Client: Which surface of the target does the binder cover?

Consultant: A stretch running from the target's leucine-rich opening helices across neighbouring strands and loops. The target is a transcription factor zinc-finger domain-containing protein from a Deltaproteobacteria bacterium, possibly just one domain of it.

Client: The target sequence is: MTNRETLEVLRKLGPEKVLDGMELCPSCDSLSPCIAMDGETVMHCPVCHDQGMVTVEAADRWRQAMRKLYGMREWPPYPADSR

The starting design, a 94-residue minibinder, is: GRRLGSSSARGALARRVILDLIAEARARVLAASPERGRRIAEDFVEDFSVFFSPEAERLVRRMLRNAAEINAKSPELARKKLANIIRRSPEANS

In silico complex, binder last:
Amino acid sequence: MTNRETLEVLRKLGPEKVLDGMELCPSCDSLSPCIAMDGETVMHCPVCHDQGMVTVEAADRWRQAMRKLYGMREWPPYPADSR
Amino acid sequence: GRRLGSSSARGALARRVILDLIAEARARVLAASPERGRRIAEDFVEDFSVFFSPEAERLVRRMLRNAAEINAKSPELARKKLANIIRRSPEANS
């Protein structure tokens, strides 16, 4: 399906807040899969399964689990990587 | 599903279509060289921007730009990300 054909389908369906309730995976910040220092080993994100996004509910559950295990109040992004 | 809720069902269908297209675009970015991947990402956002809220557009742009960054395959960047993934892993601190 071309981008033009896809836009026509979306136009018939109506504009939506299609990503409401989604956020970047808080574990990998959408930076998975990742190539390790050896240049060959692929590391996969166990939270989003390399999809890059999760629901807000899934992210909240993950943050609560991390807070319970480590006492973290926030899970910062990688500022040098988010550029 | 009732017929009177057709706008809700239409919204759910549009959401599914968009999420599938985003995943496909990300896969194309990951498969491309870094320069080509960035172009694919920018073209996708431009083509679909009329259907994104400003918040959704920022999210998609960041996600696809991050995918293009993976293709850069910098050893320094990989080491930095690996250290941060380990720090964020539940097993690392329990």

Consultant: All structures and binding effects here are model predictions, not experimental findings.

Client: The binder's Ala23, in helix 1, and Arg88, in a loop, have no steady target contact. What's the likely effect of Ala23→Arg with Arg88→Gln?

Consultant: Likely a large gain in predicted binding, making this the running best. Arg23 reaches target Gln51, while Gln88 makes no lasting contact. The pose shifts, and binder Ile86 now rests against target His44 and His49, with a backbone hydrogen bond to Asp50. That added grip may explain the gain, though neither mutation is tested alone.

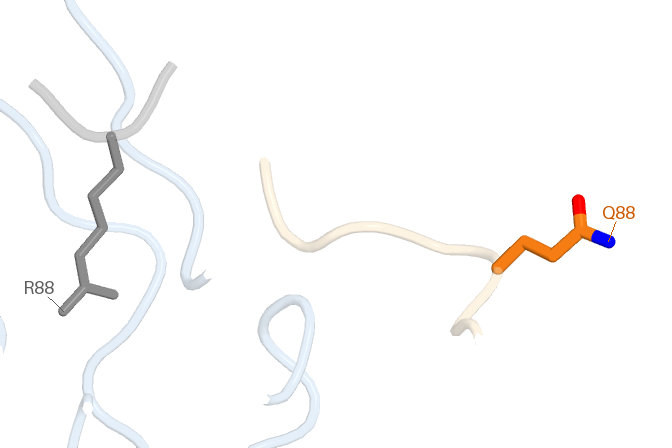
Arg88→Gln, with the old side chain gray and the new one orange; target residues would be blue, but none is near enough to draw. These views use one predicted model apiece and draw its polar contacts as dashes; the text follows the consensus of the predictions, so the two can differ.

Client: Lys80, in helix 4, lies against target Ile35, and loop residue Ser89 has no steady partner. How do Lys80→Leu and Ser89→Asp affect the thermodynamic favourability of binding?

Consultant: It's predicted to drop sharply. No reliable pose emerges, so there are no contacts to explain why.

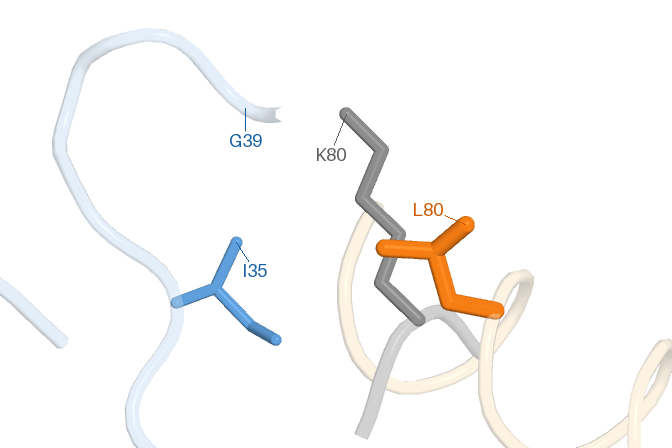
Lys80→Leu, overlaid on the earlier pose beside target Ile35 and Gly39.

Client: Any binding benefit from Arg28→Ala with Ala56→Pro? Arg28, in helix 1, has no regular contact, and Ala56, in helix 3, touches target Leu19.

Consultant: None. The pair is a major predicted liability, with no dependable pose. Proline lacks a backbone NH and may distort helix 3, but the loss of Arg28 could also matter.

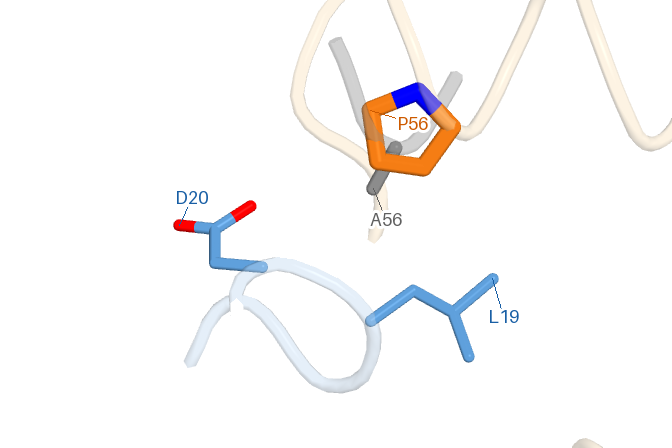
Ala56→Pro near target Leu19 and Asp20.

Client: Is Leu4→Asp with Ala56→Ser likely to hurt the interaction? Leu4 is a loop residue without steady contact, and Ala56 again starts against target Leu19.

Consultant: No, it's actually predicted to help, and this becomes the running best. Ser56 is small enough to keep the Leu19 contact, and Asp4 gains no partner. The contacts don't explain the improvement.

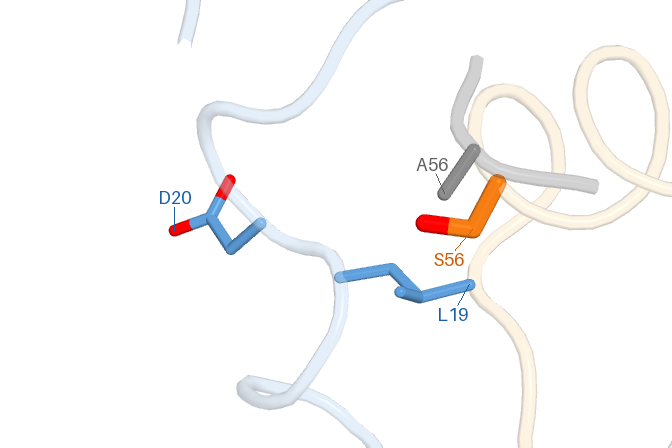
Ala56→Ser beside target Leu19 and Asp20.

Client: Ala14, in helix 1, touches target Val18, and loop residue Phe52 touches target Leu19. What should I expect from Ala14→Pro with Phe52→Leu?

Consultant: Likely a large loss in modelled binding. Leu52 keeps Leu19, but Pro14 meets target Leu13 instead as the pose shifts. Binder Arg10 loses target Leu13, and binder Ile86 loses His49. Proline may bend helix 1, though the smaller side chain at 52 could contribute.

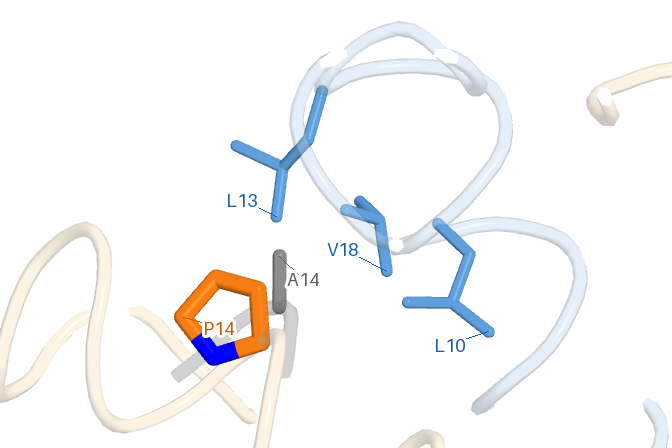
Ala14→Pro among target Leu10, Leu13 and Val18.

Client: Val17, in helix 1, sits on target Thr6, and loop residue Ile85 on target Pro33. Does binding become more or less favourable with Val17→Leu and Ile85→Leu?

Consultant: Much less, by prediction. Leu17 only grazes target Met1, and Leu85 has no steady contact. The shifted pose adds some contacts but breaks others, including the hydrogen bond from binder Arg23 to target Gln51. Both sites stay hydrophobic, so shape may be what matters.

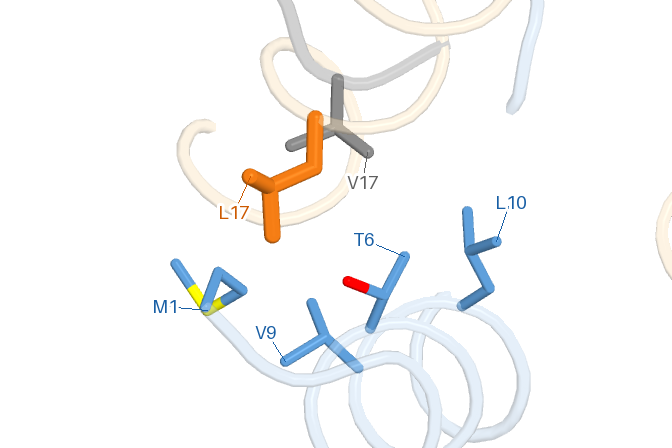
Val17→Leu with target Met1, Thr6, Val9 and Leu10.

Client: Any benefit from Ile85→Leu with Gln88→Arg? Ile85 starts on target Pro33, and Gln88 has no regular partner.

Consultant: None, the predicted penalty is large. Neither new residue holds a contact, and in the altered pose helix 1 loses contacts with target Leu13, Leu19 and Met22. Leu85 misses Pro33 in both pairings, hinting that isoleucine's branching fits better.

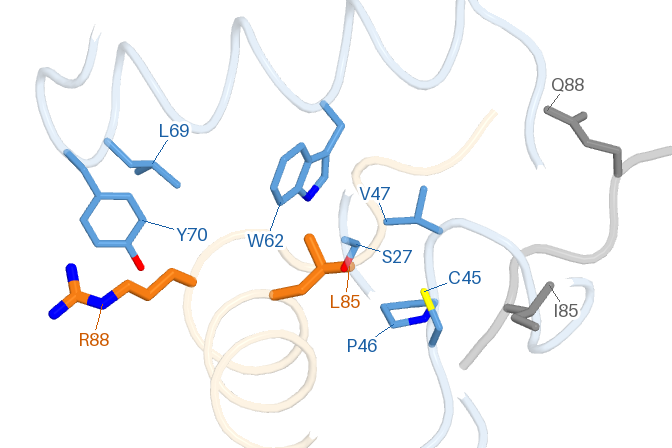
Gln88→Arg and Ile85→Leu, with the old binder overlaid on the new pose, near target Ser27, Cys45, Pro46, Val47, Trp62, Leu69 and Tyr70.

Client: Phe52 touches target Leu19, while Met63, in helix 3, spans target Leu24, Ser30, Gly52 and Met53. Would Phe52→Tyr with Met63→Ile hurt?

Consultant: Yes, it's expected to hurt a great deal. Tyr52 hydrogen-bonds to the backbone of target Leu7 and Arg11, while Ile63 loses target Gly52. The pose moves, forming a salt bridge from binder Asp47 to target Arg4 but breaking the one from binder Arg62 to target Asp29. The new polar contacts apparently don't repay what is displaced.

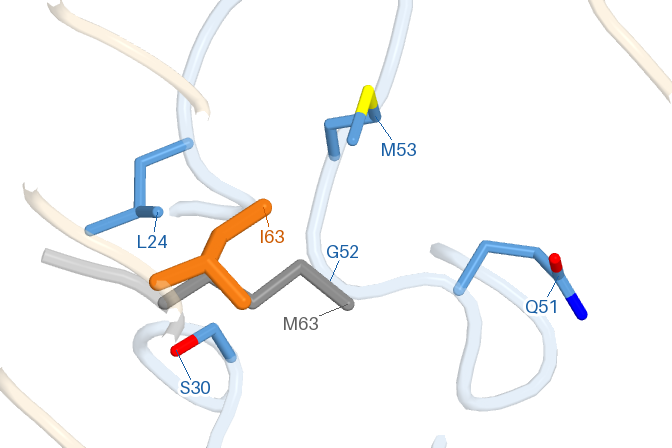
Met63→Ile among target Leu24, Ser30, Gln51, Gly52 and Met53.

Client: What's the likely effect of Arg28→His with Val60→Ile? Arg28 has no steady contact, and Val60, in helix 3, just brushes target Leu19.

Consultant: Binding is predicted to be much weaker. Ile60 sits more fully against Leu19, and His28 finds no partner, so the contacts don't account for the loss.

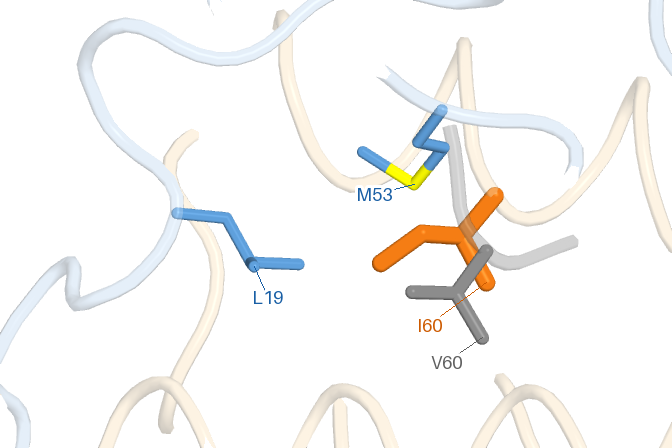
Val60→Ile beside target Leu19 and Met53.

Client: Ile18, in helix 1, covers target Val18 and Leu19, and Met63 has its broad contact around target Met53. How does favourability change with Ile18→Leu and Met63→Leu?

Consultant: It's expected to fall steeply. Leu18 loses target Leu19, Leu63 loses target Ser30, and binder Ile86 lets go of target His44, His49 and Asp50. Both branched replacements at 63 cover less surface, suggesting that flexible methionine suits this spot, though neither is tested alone.

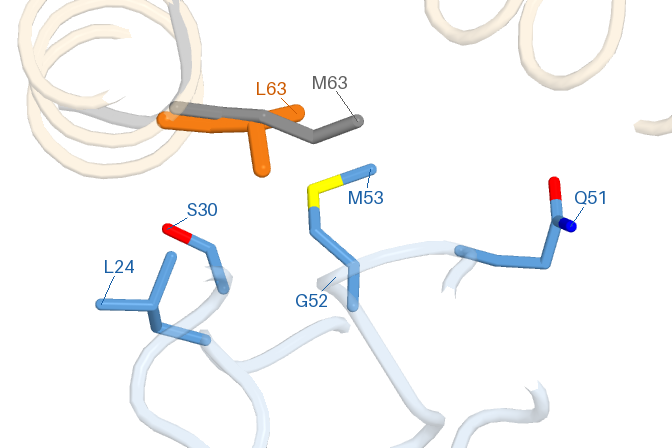
Met63→Leu among target Leu24, Ser30, Gln51, Gly52 and Met53.

Client: Phe48, in helix 2, rests on target Leu7, and Gln88 has no steady contact. Any benefit from Phe48→His with Gln88→Arg?

Consultant: None. They're a serious predicted liability and yield no reliable pose. Polar histidine may be a poor partner for leucine, but Arg88 could share the blame.

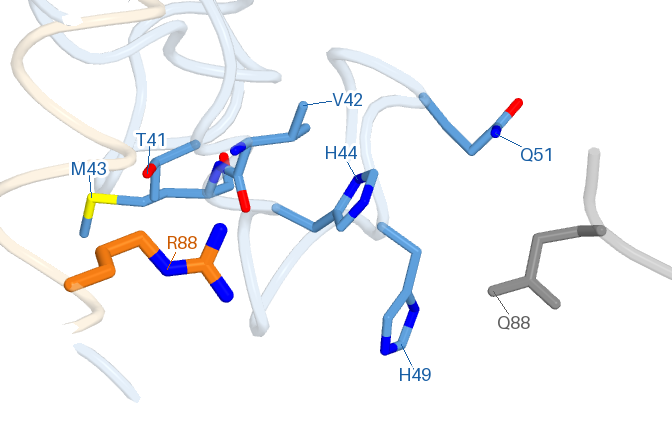
Gln88→Arg, overlaid on the earlier pose near target Thr41, Val42, Met43, His44, His49 and Gln51.

Client: Is Leu21→Val with Phe48→Val likely to hurt? Leu21, in helix 1, now has no steady contact, while Phe48 starts on target Leu7.

Consultant: Yes, and badly, by prediction. Val21 picks up target Thr6, but Val48 hardly reaches Leu7, and binder Met63 loses target Leu24. Together with the histidine mutant, this suggests position 48 needs both bulk and hydrophobicity.

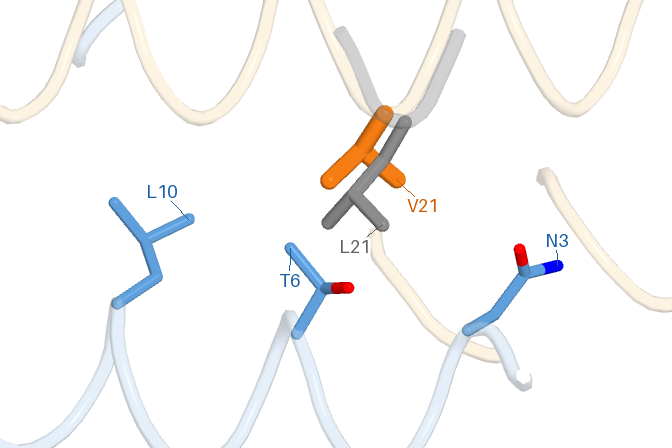
Leu21→Val near target Asn3, Thr6 and Leu10.

Client: Arg10, in helix 1, lies on target Leu13 and hydrogen-bonds to its backbone. Phe51, in helix 2, covers target Leu7, Arg11 and Pro15. What would Arg10→Gln with Phe51→Ile do?

Consultant: Cause a large loss in predicted binding. Gln10 merely skims target Val9, and Ile51 touches target Leu7 and Leu10 instead. The pose shifts, and binder Asn66 loses its hydrogen bond to target Ser30. Arginine's reach and the ring's breadth may both be missed.

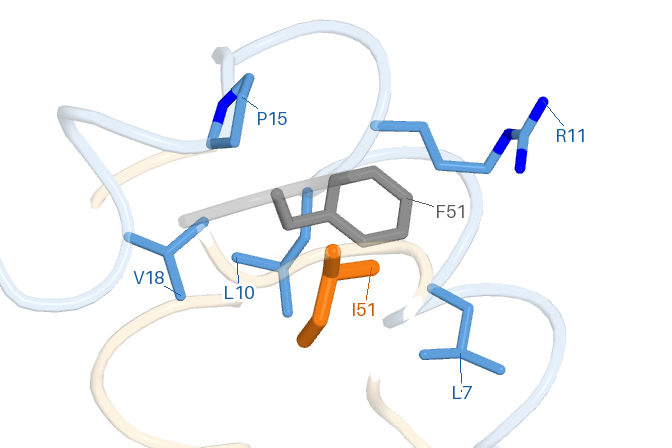
Phe51→Ile among target Leu7, Leu10, Arg11, Pro15 and Val18.

Client: Arg26, in helix 1, hydrogen-bonds to the backbone of target Asp50, and Leu77, in helix 4, touches target Ile35. How is favourability affected by Arg26→Lys with Leu77→Ile?

Consultant: The prediction is a steep decline. Ile77 keeps Ile35, but Lys26 bonds to the backbone of target Ser30 instead, and binder Ile86 loses target His44, His49 and Asp50. Arginine's forked tip may organise this region in a way that charge alone cannot.

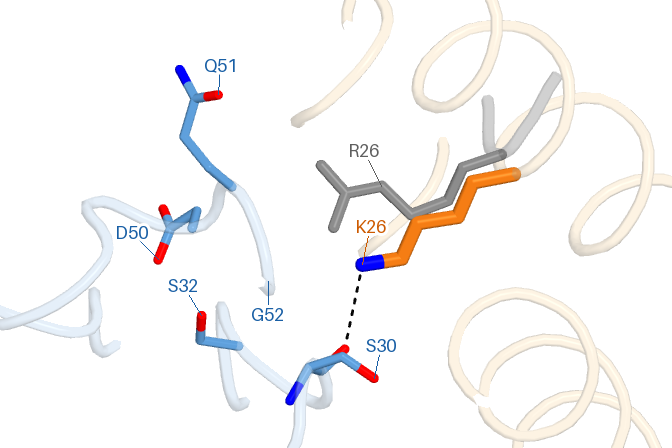
Arg26→Lys near target Ser30, Ser32, Asp50, Gln51 and Gly52.

Client: Any benefit from Arg62→Asp with Asn84→Gln? Arg62, in helix 3, touches target Leu24 and forms a salt bridge with Asp29, while Asn84, in helix 4, meets target Val42.

Consultant: None, binding is predicted to be far worse, with no trustworthy pose. Asp62 would face another negative charge, so repulsion is plausible, although Gln84 may contribute.

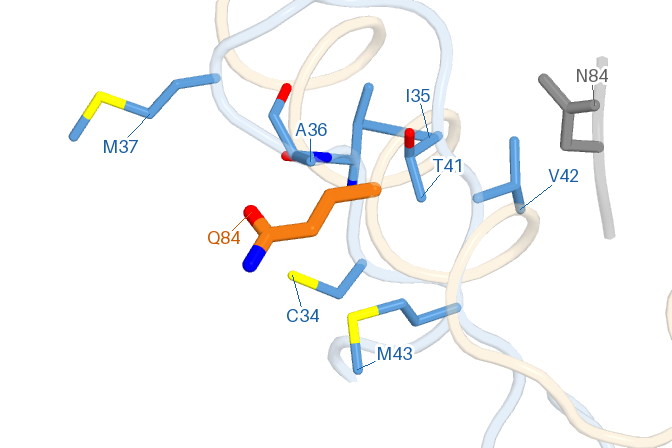
Asn84→Gln, overlaid on the earlier pose near target Cys34, Ile35, Ala36, Met37, Thr41, Val42 and Met43.

Client: Leu77 and Lys80 both lie against target Ile35. Would Leu77→Pro with Lys80→Tyr harm the interaction?

Consultant: Yes, the predicted harm is severe, and no pose is dependable. Proline could disrupt helix 4. Both mutants that replace Lys80 fare poorly, but each carries another change.

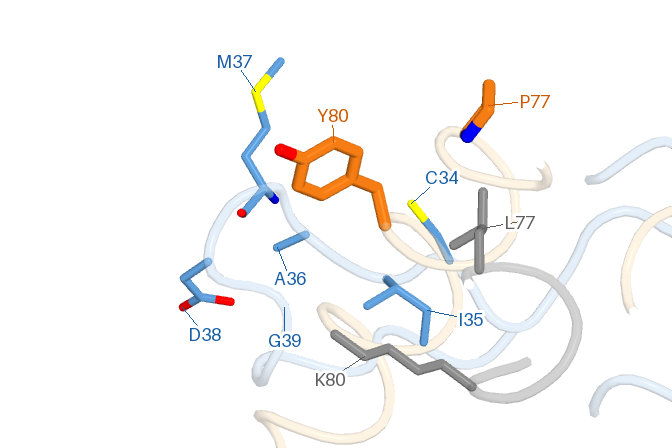
Lys80→Tyr and Leu77→Pro, overlaid on the earlier pose beside target Cys34 through Gly39.

Client: Ser56 touches target Leu19, and Gln88 has no steady partner. What's the likely effect of Ser56→Ala with Gln88→Arg?

Consultant: A large predicted loss, again without a reliable pose. Ala56 is tolerated in an earlier running best, whereas every mutant restoring Arg88 does much worse. That casts suspicion on Arg88, though it is never isolated and contacts offer no mechanism.

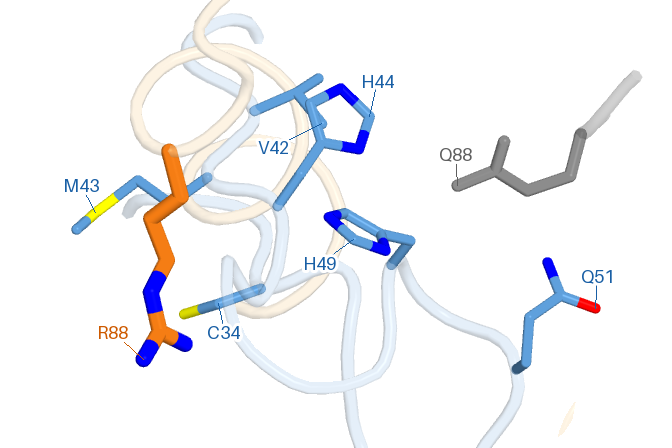
Gln88→Arg, overlaid on the earlier pose near target Cys34, Val42, Met43, His44, His49 and Gln51.

Client: Which design is best overall?

Consultant: The one carrying Ala23→Arg, Arg88→Gln, Leu4→Asp and Ala56→Ser. Its interface is confidently modelled, and its predicted binding is far better than the start's. Its sequence is: GRRDGSSSARGALARRVILDLIREARARVLAASPERGRRIAEDFVEDFSVFFSPESERLVRRMLRNAAEINAKSPELARKKLANIIRQSPEANS

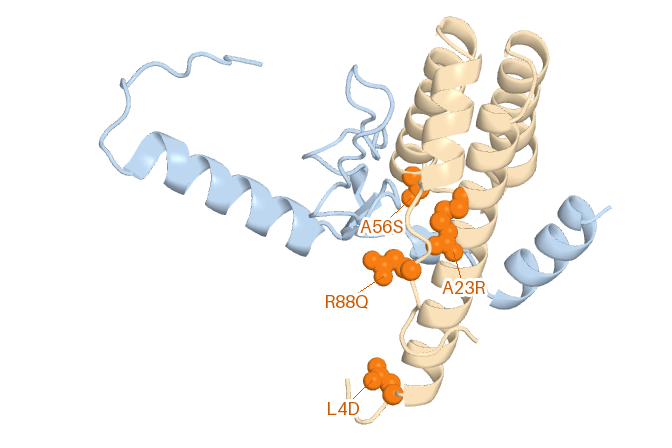
The final complex, with the target pale blue, the binder pale orange and side chains differing from the start as orange spheres.

Client: What does this target want from a binder?

Consultant: The predictions favor well-fitted hydrophobic side chains: phenylalanines at binder 48 and 51 over target Leu7, Ile18 and Phe52 against Leu19, and flexible Met63 between Leu24 and Met53. Binder Ile85 covers target Pro33, and Ile86 covers His44 and His49. Small residues suit binder positions 14 and 56.

For polar anchors, they favor arginines at binder 10, 23, 26 and 62, reaching the target's Leu13 backbone, Gln51, Asp50 backbone and Asp29 respectively, plus Asn66 at target Ser30.

They disfavor helical prolines, shrinking the aromatic residues, a negative charge facing target Asp29, and arginine at binder 88. Even swaps between isoleucine and leucine look risky. Since every mutant pairs two changes, these single-position preferences remain inferences.